Designing a nanobody against a WYL domain-containing protein

The binder covers a surface made mostly of β-strands on a WYL domain-containing protein from Bacillaceae. This surface mixes hydrophobic side chains with charged and polar ones.

Target sequence: MVKQLEKARKEKRPIEIIYVKKDNAVSQRTILVYGVTDTYIKAYCLKKKQPRIFKLDSILAASFVKKTYPLYA

Starting nanobody: DVQLVESGGGLVQPGGSLRLSCAASGRIDSNYLVGWFRQAPGKAREFVVAITWSGRTFDAVSLEGRFTISRDNAKNTVYLQINSLRPEDTAVYYCASLRYYPDDYDPKGPSKSYWGQGTLVTVSS

Each chain is numbered sequentially, with no antibody numbering scheme. All structures and binding changes come from a computational model, and none is measured. Each round makes replacements in the baseline, the best design so far.

Round 1. Y105E replaces a CDR3 tyrosine that grazes target Ser27, Arg29 and Lys48. Does binding go up, go down or stay flat? Prediction: up, and Y105E joins the baseline. The glutamate itself makes little contact, but binder Asp103 and Asp104 gain backbone hydrogen bonds to target Gln28 and Arg29, while Arg56 and Tyr100 lose their bonds to Gln28. An acid may help the loop settle beside this basic patch.

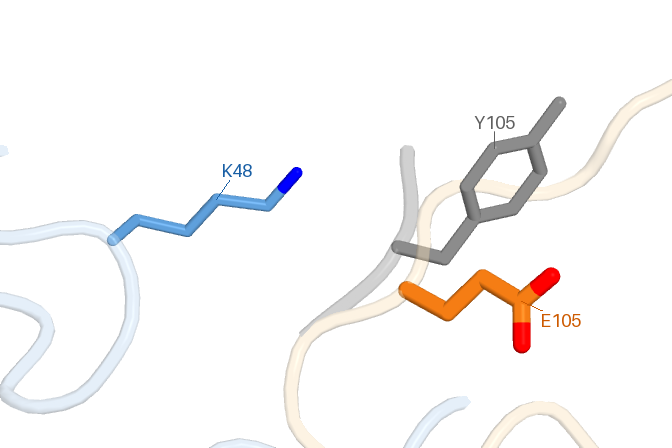
Y105E near target Lys48, with the old side chain gray, the new one orange and target residues blue. The close-ups each come from a single predicted structure, whose polar contacts are dashed; the text goes by what most predictions agree on, which may be fewer bonds.

Round 2. F58W enlarges a CDR2 ring resting on target Ile18, and G109D replaces a CDR3 glycine that brushes target Asp23. Is binding unaffected? Prediction: yes, essentially, so the baseline stays. The tryptophan spreads across target Glu16 to Ile18, Gln28 and Ala61 to Ser63, while the aspartate remains peripheral. Broader contact brings no evident gain.

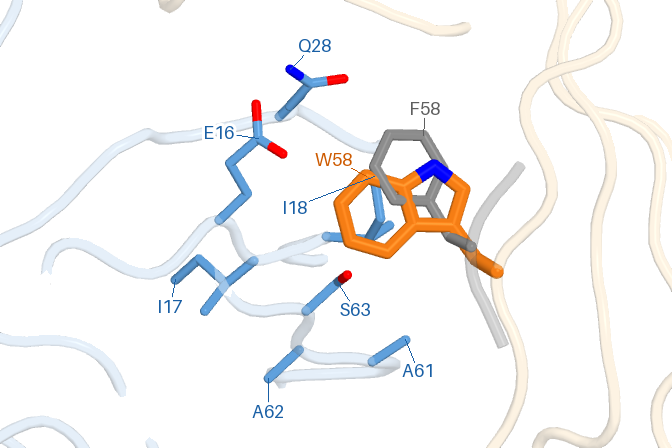
F58W with target Glu16, Ile17, Ile18, Gln28 and Ala61 to Ser63.

Round 3. L33M changes a CDR1 contact with target Val26, F58Y changes the ring on target Ile18, and S111N changes a CDR3 serine grazing target Asp23 and Ala25. Is this a worse binder than the baseline? Prediction: no, it binds better, and all three are kept. Met33 reaches Ile18 as well as Val26, Tyr58 hydrogen-bonds to target Glu16, and Asn111 hydrogen-bonds to Asp23. Any of these could contribute.

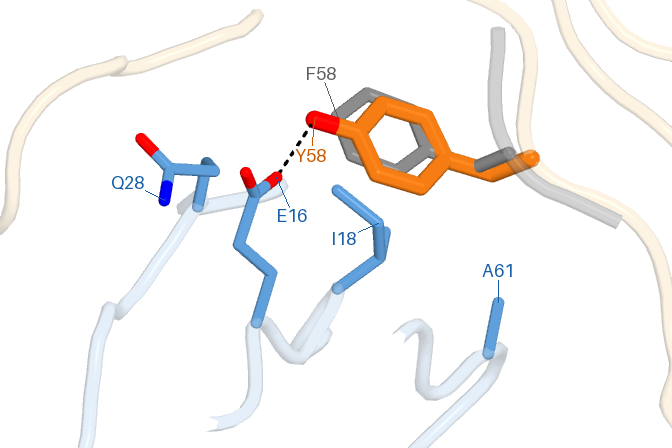
F58Y with target Glu16, Ile18, Gln28 and Ala61.

Round 4. R99L and Y100L alter CDR3, where Arg99 pairs its backbone with target Val26 and Tyr100 lies against target Val26 and Gln28. What follows for target engagement? Prediction: probably far weaker engagement, so both are discarded. The model cannot place the binder reliably. Losing the ring may undermine the pairing of loop and strand, but the two replacements are not separated here.

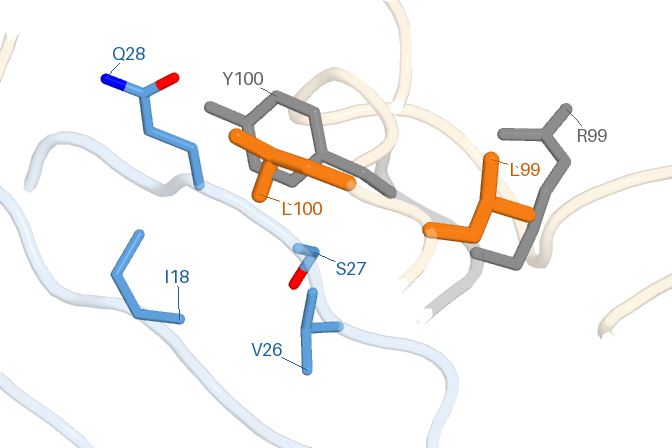
R99L and Y100L with target Ile18, Val26, Ser27 and Gln28.

Round 5. D106N neutralizes a CDR3 aspartate that forms salt bridges with target Arg29 and Arg52. Up, down or flat? Prediction: sharply down, and the baseline stands. Asn106 holds no lasting contact and the binder shifts. Its Asp104 takes over both arginines but loses its backbone bonds to target Gln28 and Arg29. Since asparagine is nearly the same size as aspartate, the charge appears to be what matters.

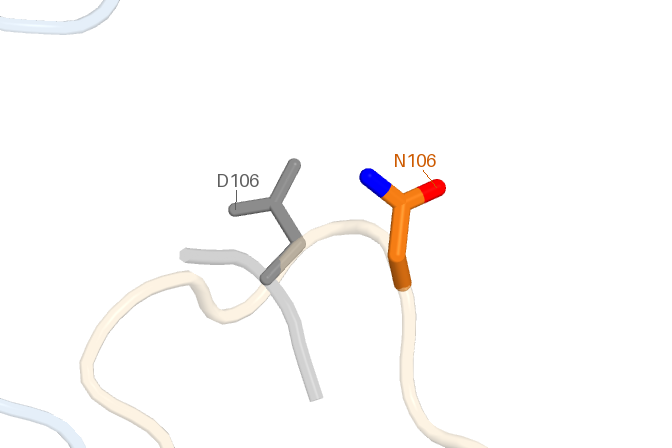
D106N, with the earlier binder superimposed on the variant's pose.

Round 6. R56K changes the CDR2 partner of target Glu16, D104K replaces an aspartate hydrogen-bonded to target Gln28, Arg29, Thr30 and Lys47, and D106N again alters the partner of the two arginines. Is binding left unchanged? Prediction: no, it drops steeply, and none is kept. Lys56 preserves the salt bridge, but Lys104 merely lies against Lys47 and Asn106 loses both arginines. D106N alone could account for this, though a lysine facing a basic patch may add repulsion.

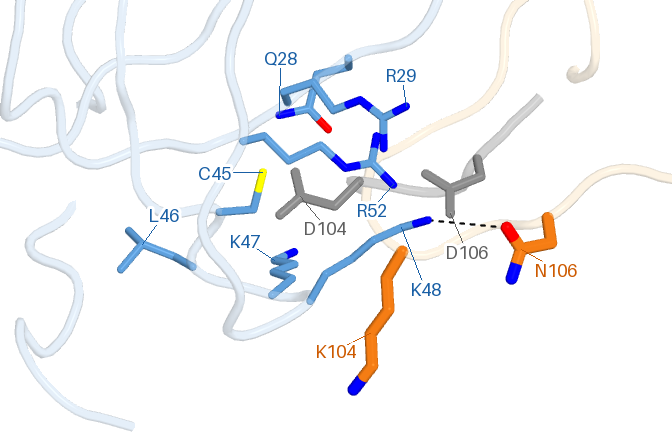
D104K and D106N with target Gln28, Arg29, Lys47, Lys48 and Arg52.

Round 7. Y100S shrinks the side chain that covers target Val26 and Gln28. Does the variant bind worse than the baseline? Prediction: yes, far worse, so Tyr100 stays. No dependable binding pose emerges. This single replacement suggests that the ring provides packing which a small polar side chain cannot supply.

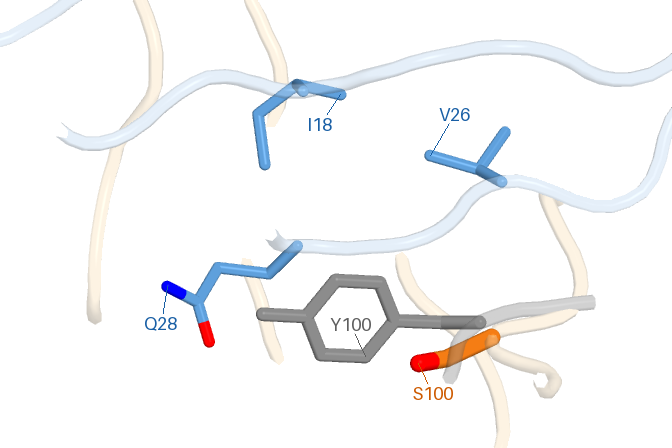
Y100S superimposed on the earlier design's pose, with target Ile18, Val26 and Gln28.

Round 8. In CDR2, T52I replaces a threonine with no stable target contact, and D59R reverses a charge that skims target Ala61. How does engagement respond? Prediction: it probably strengthens, and both enter the baseline. Neither new side chain adds contact. Elsewhere, binder Phe37 meets target Leu60 and Ser113 hydrogen-bonds to target Asn24, while Met33 leaves Ile18. The benefit may be indirect, through how the binder sits.

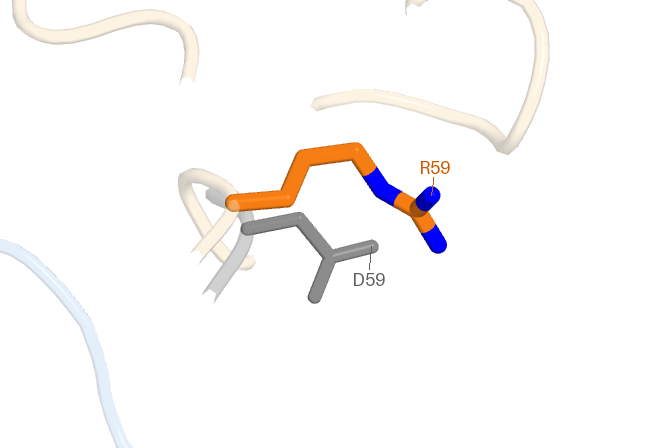
D59R, with no target residue near enough to draw.

Round 9. V34T in CDR1 and S54G in CDR2 replace residues that make no regular contact with the target. Does binding rise, fall or hold? Prediction: it holds, and the baseline is unchanged. Both new residues also stay clear of the target, which probably explains the tolerance.

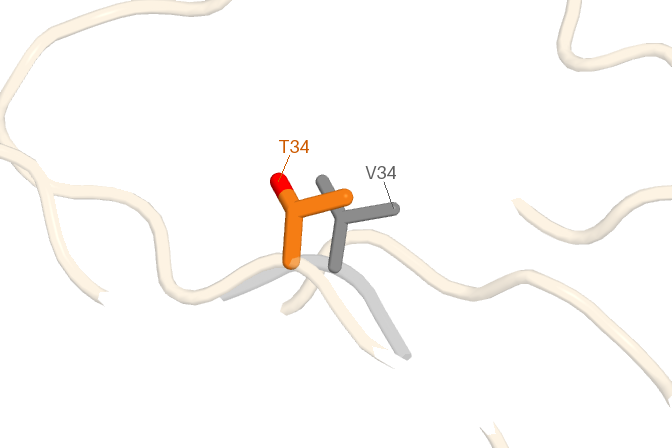
V34T, with no target residue within drawing range.

Round 10. P102G and P107D replace two CDR3 prolines, the first grazing target Gln28 and the second lying against target Lys21, Ala25 and Ser27. Is it true that binding is unaffected? Prediction: no, it drops, and both prolines stay. Gly102 gains a backbone bond to target Arg29, and Asp107 forms salt bridges with Lys21 and Arg29, but binder Asp104 loses its backbone pairing with Gln28. Lost loop rigidity may outweigh the new bonds.

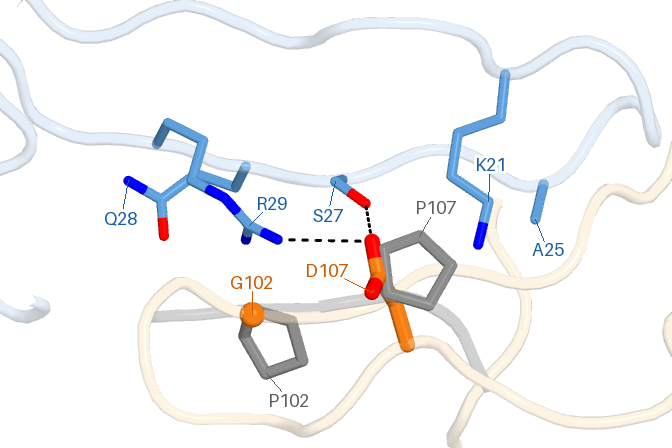
P102G and P107D with target Lys21, Ala25, Ser27, Gln28 and Arg29.

Round 11. Y101D replaces a CDR3 tyrosine that rests on target Ala25 and pairs its backbone with target Val26 and Gln28, while G109N and P110E change residues brushing target Asp23. Is this a worse binder? Prediction: yes, much worse, and all three are dropped. Asp101 gains a salt bridge with target Lys21 but loses the Ala25 contact and the Gln28 pairing. Asn109 and Glu110 lie clear of the target. Weakened strand pairing is a plausible cause, though not an isolated one.

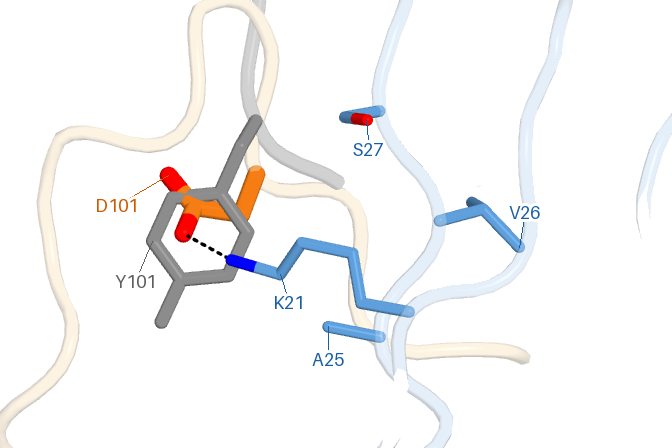
Y101D with target Lys21, Ala25, Val26 and Ser27.

Round 12. S113N lengthens a CDR3 serine that touches and hydrogen-bonds to target Asn24. What is the consequence for engagement? Prediction: probably weaker engagement, so Ser113 remains. The asparagine bonds to the backbone of Asn24 but loses the close packing, and binder Asp104 loses its bonds to target Thr30 and Lys47. The larger side chain may nudge the loop out of position.

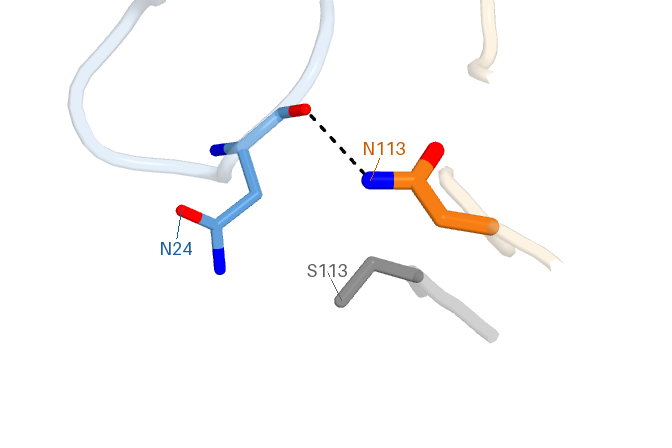
S113N with target Asn24.

Round 13. Y101H changes the ring on target Ala25, P102R replaces the proline near target Gln28, and D104S shortens the aspartate bonded to target Gln28, Arg29, Thr30 and Lys47. Up, down or flat? Prediction: down, and none is carried forward. His101 keeps the backbone pairing and bonds to target Lys21, and Arg102 only grazes Gln28. Ser104 loses the hydrogen-bond network, and binder Asp106 loses its bridge to Arg29. A looser hold on the basic patch may be responsible.

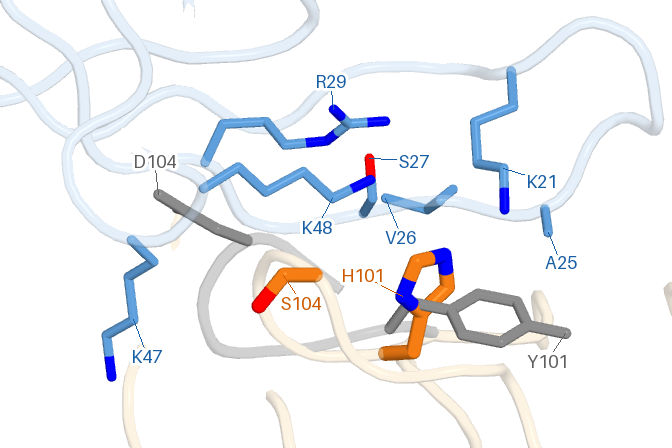
Y101H and D104S with target Lys21, Ala25 to Ser27, Arg29, Lys47 and Lys48.

Round 14. D104T replaces that same aspartate, and E105F replaces the glutamate skimming target Ser27, Arg29 and Lys48. Does binding stay as it is? Prediction: no, it falls a long way, and the baseline holds. Thr104 touches only target Lys47, and Phe105 finds no steady partner. Binder Asp103 and Asp106 also lose their salt bridges, suggesting that the acidic residues work as a unit.

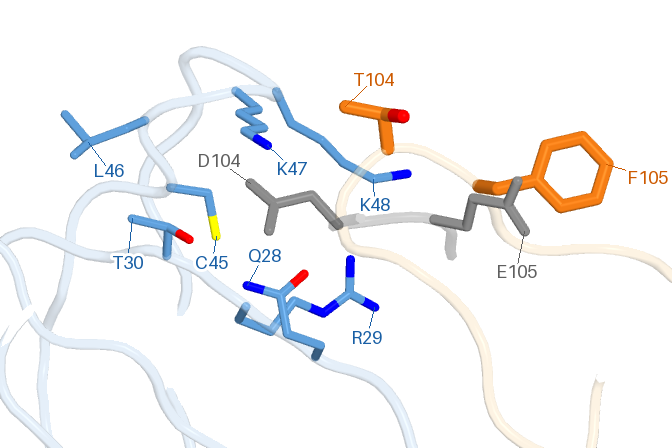
D104T and E105F with target Gln28 to Thr30 and Cys45 to Lys48.

Round 15. G109E puts an acid in place of the glycine that brushes target Asp23. Is the result worse than the baseline? Prediction: no, it binds about the same, and is not adopted. The glutamate barely reaches Asp23 either, so this position seems too peripheral for the charge to matter.

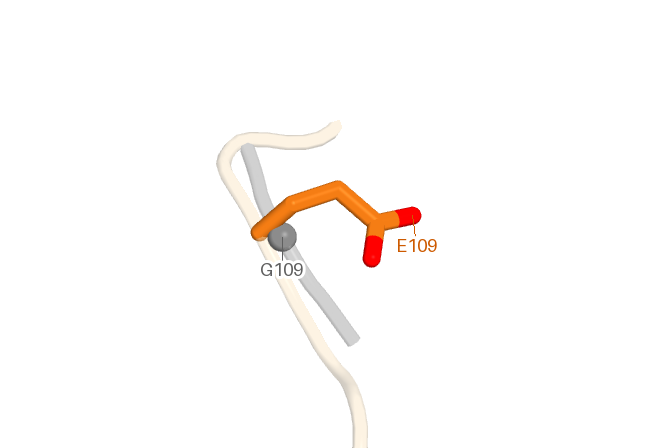
G109E, with no target residue close enough to show.

Round 16. Y58F removes the hydroxyl from a ring that rests on target Ile18 and hydrogen-bonds to target Glu16. What happens to engagement? Prediction: it probably weakens, so Tyr58 stays. Phenylalanine keeps the Ile18 contact but cannot bond to Glu16, and binder Phe37 leaves target Leu60. This reversal suggests that the hydroxyl contributes to the gain in round 3.

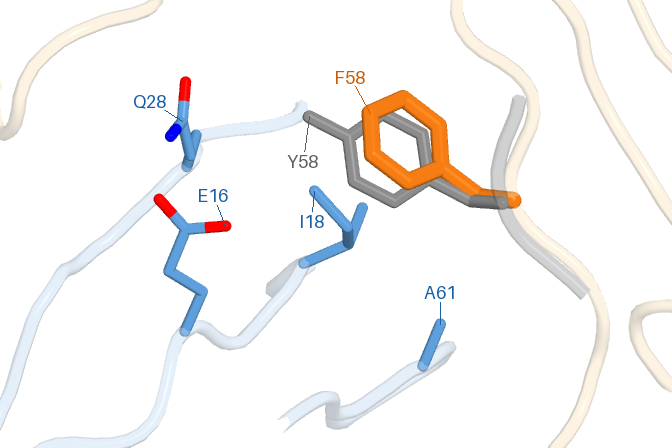
Y58F with target Glu16, Ile18, Gln28 and Ala61.

Round 17. R56H replaces the arginine bridging to target Glu16, D103E lengthens an aspartate bonded to target Gln28 and Lys47, and P110Y replaces a proline grazing target Asp23. Is binding up, down or flat? Prediction: down, and the baseline is retained. Glu103 keeps both bonds, whereas His56 and Tyr110 make no lasting contact. The missing Glu16 salt bridge is the likeliest cause, though it is not tested alone.

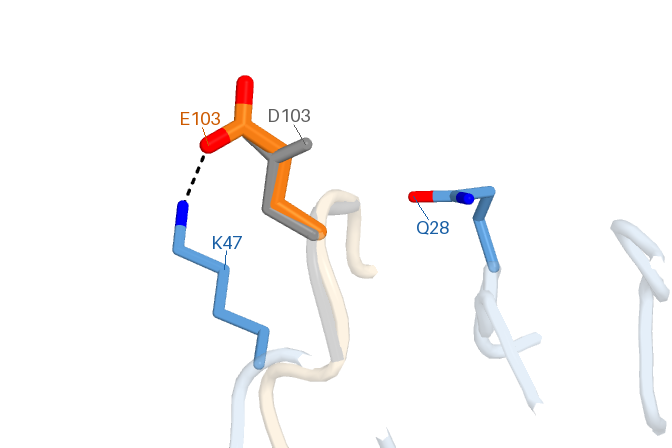
D103E with target Gln28 and Lys47.

Round 18. Y100W enlarges the ring on target Val26 and Gln28, D104Y replaces the aspartate bonded to target Gln28, Arg29, Thr30 and Lys47, and D106E lengthens the partner of target Arg29 and Arg52. Is binding unaffected? Prediction: no, it drops greatly, and none is kept. Trp100 retains its contacts and adds target Ile18, but Tyr104 and Glu106 both disengage. Charge alone may not suffice at position 106, although the neighboring tyrosine could be what displaces it.

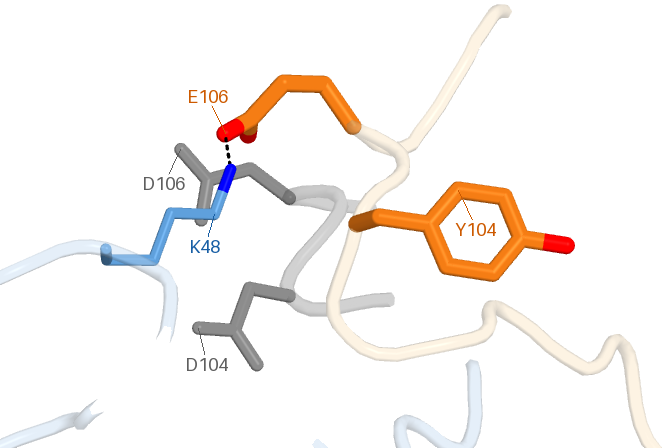
D104Y and D106E near target Lys48, with the earlier binder superimposed on the variant's pose.

The best design is the baseline from round 8, carrying L33M, T52I, F58Y, D59R, Y105E and S111N. It is predicted to bind far better than the starting nanobody, with moderate confidence in the modelled interface.

Final sequence: DVQLVESGGGLVQPGGSLRLSCAASGRIDSNYMVGWFRQAPGKAREFVVAIIWSGRTYRAVSLEGRFTISRDNAKNTVYLQINSLRPEDTAVYYCASLRYYPDDEDPKGPNKSYWGQGTLVTVSS

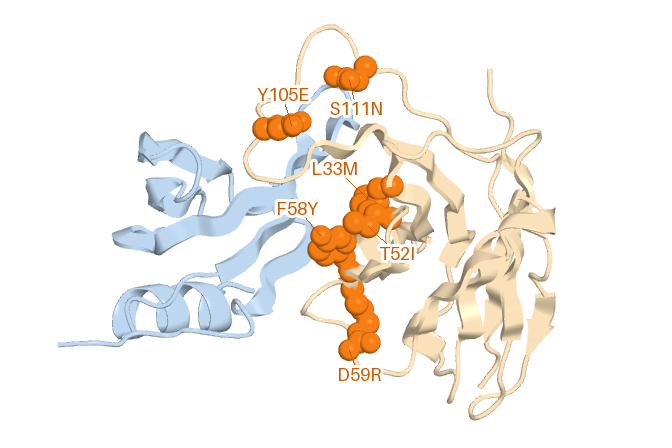
The final complex, with the target pale blue, the binder pale orange and side chains that differ from the start as orange spheres.

What does this target want from a binder? The predictions favor a CDR3 whose backbone pairs with the target strand at Val26 and Gln28, supported by the rings of Tyr100 and Tyr101. They favor the binder's acidic run from Asp103 to Asp106 facing target Arg29, Lys47 and Arg52. The clearest single-replacement evidence is for Tyr100 and Asp106, since Asp104 only ever changes alongside other residues.

Around this core, they favor a positive charge at binder position 56 and a tyrosine at 58 for target Glu16, and a small serine at 113 for target Asn24. Binder Met33 covers target Val26, and framework Phe37 and Phe47 cover target Leu60. Positions 34, 54 and 109 appear tolerant.

The predictions argue against shrinking Tyr100, neutralizing the acidic run or replacing the prolines at 102 and 107 together. Added contacts bring no predicted gain in the variants that also loosen the loop's backbone pairing.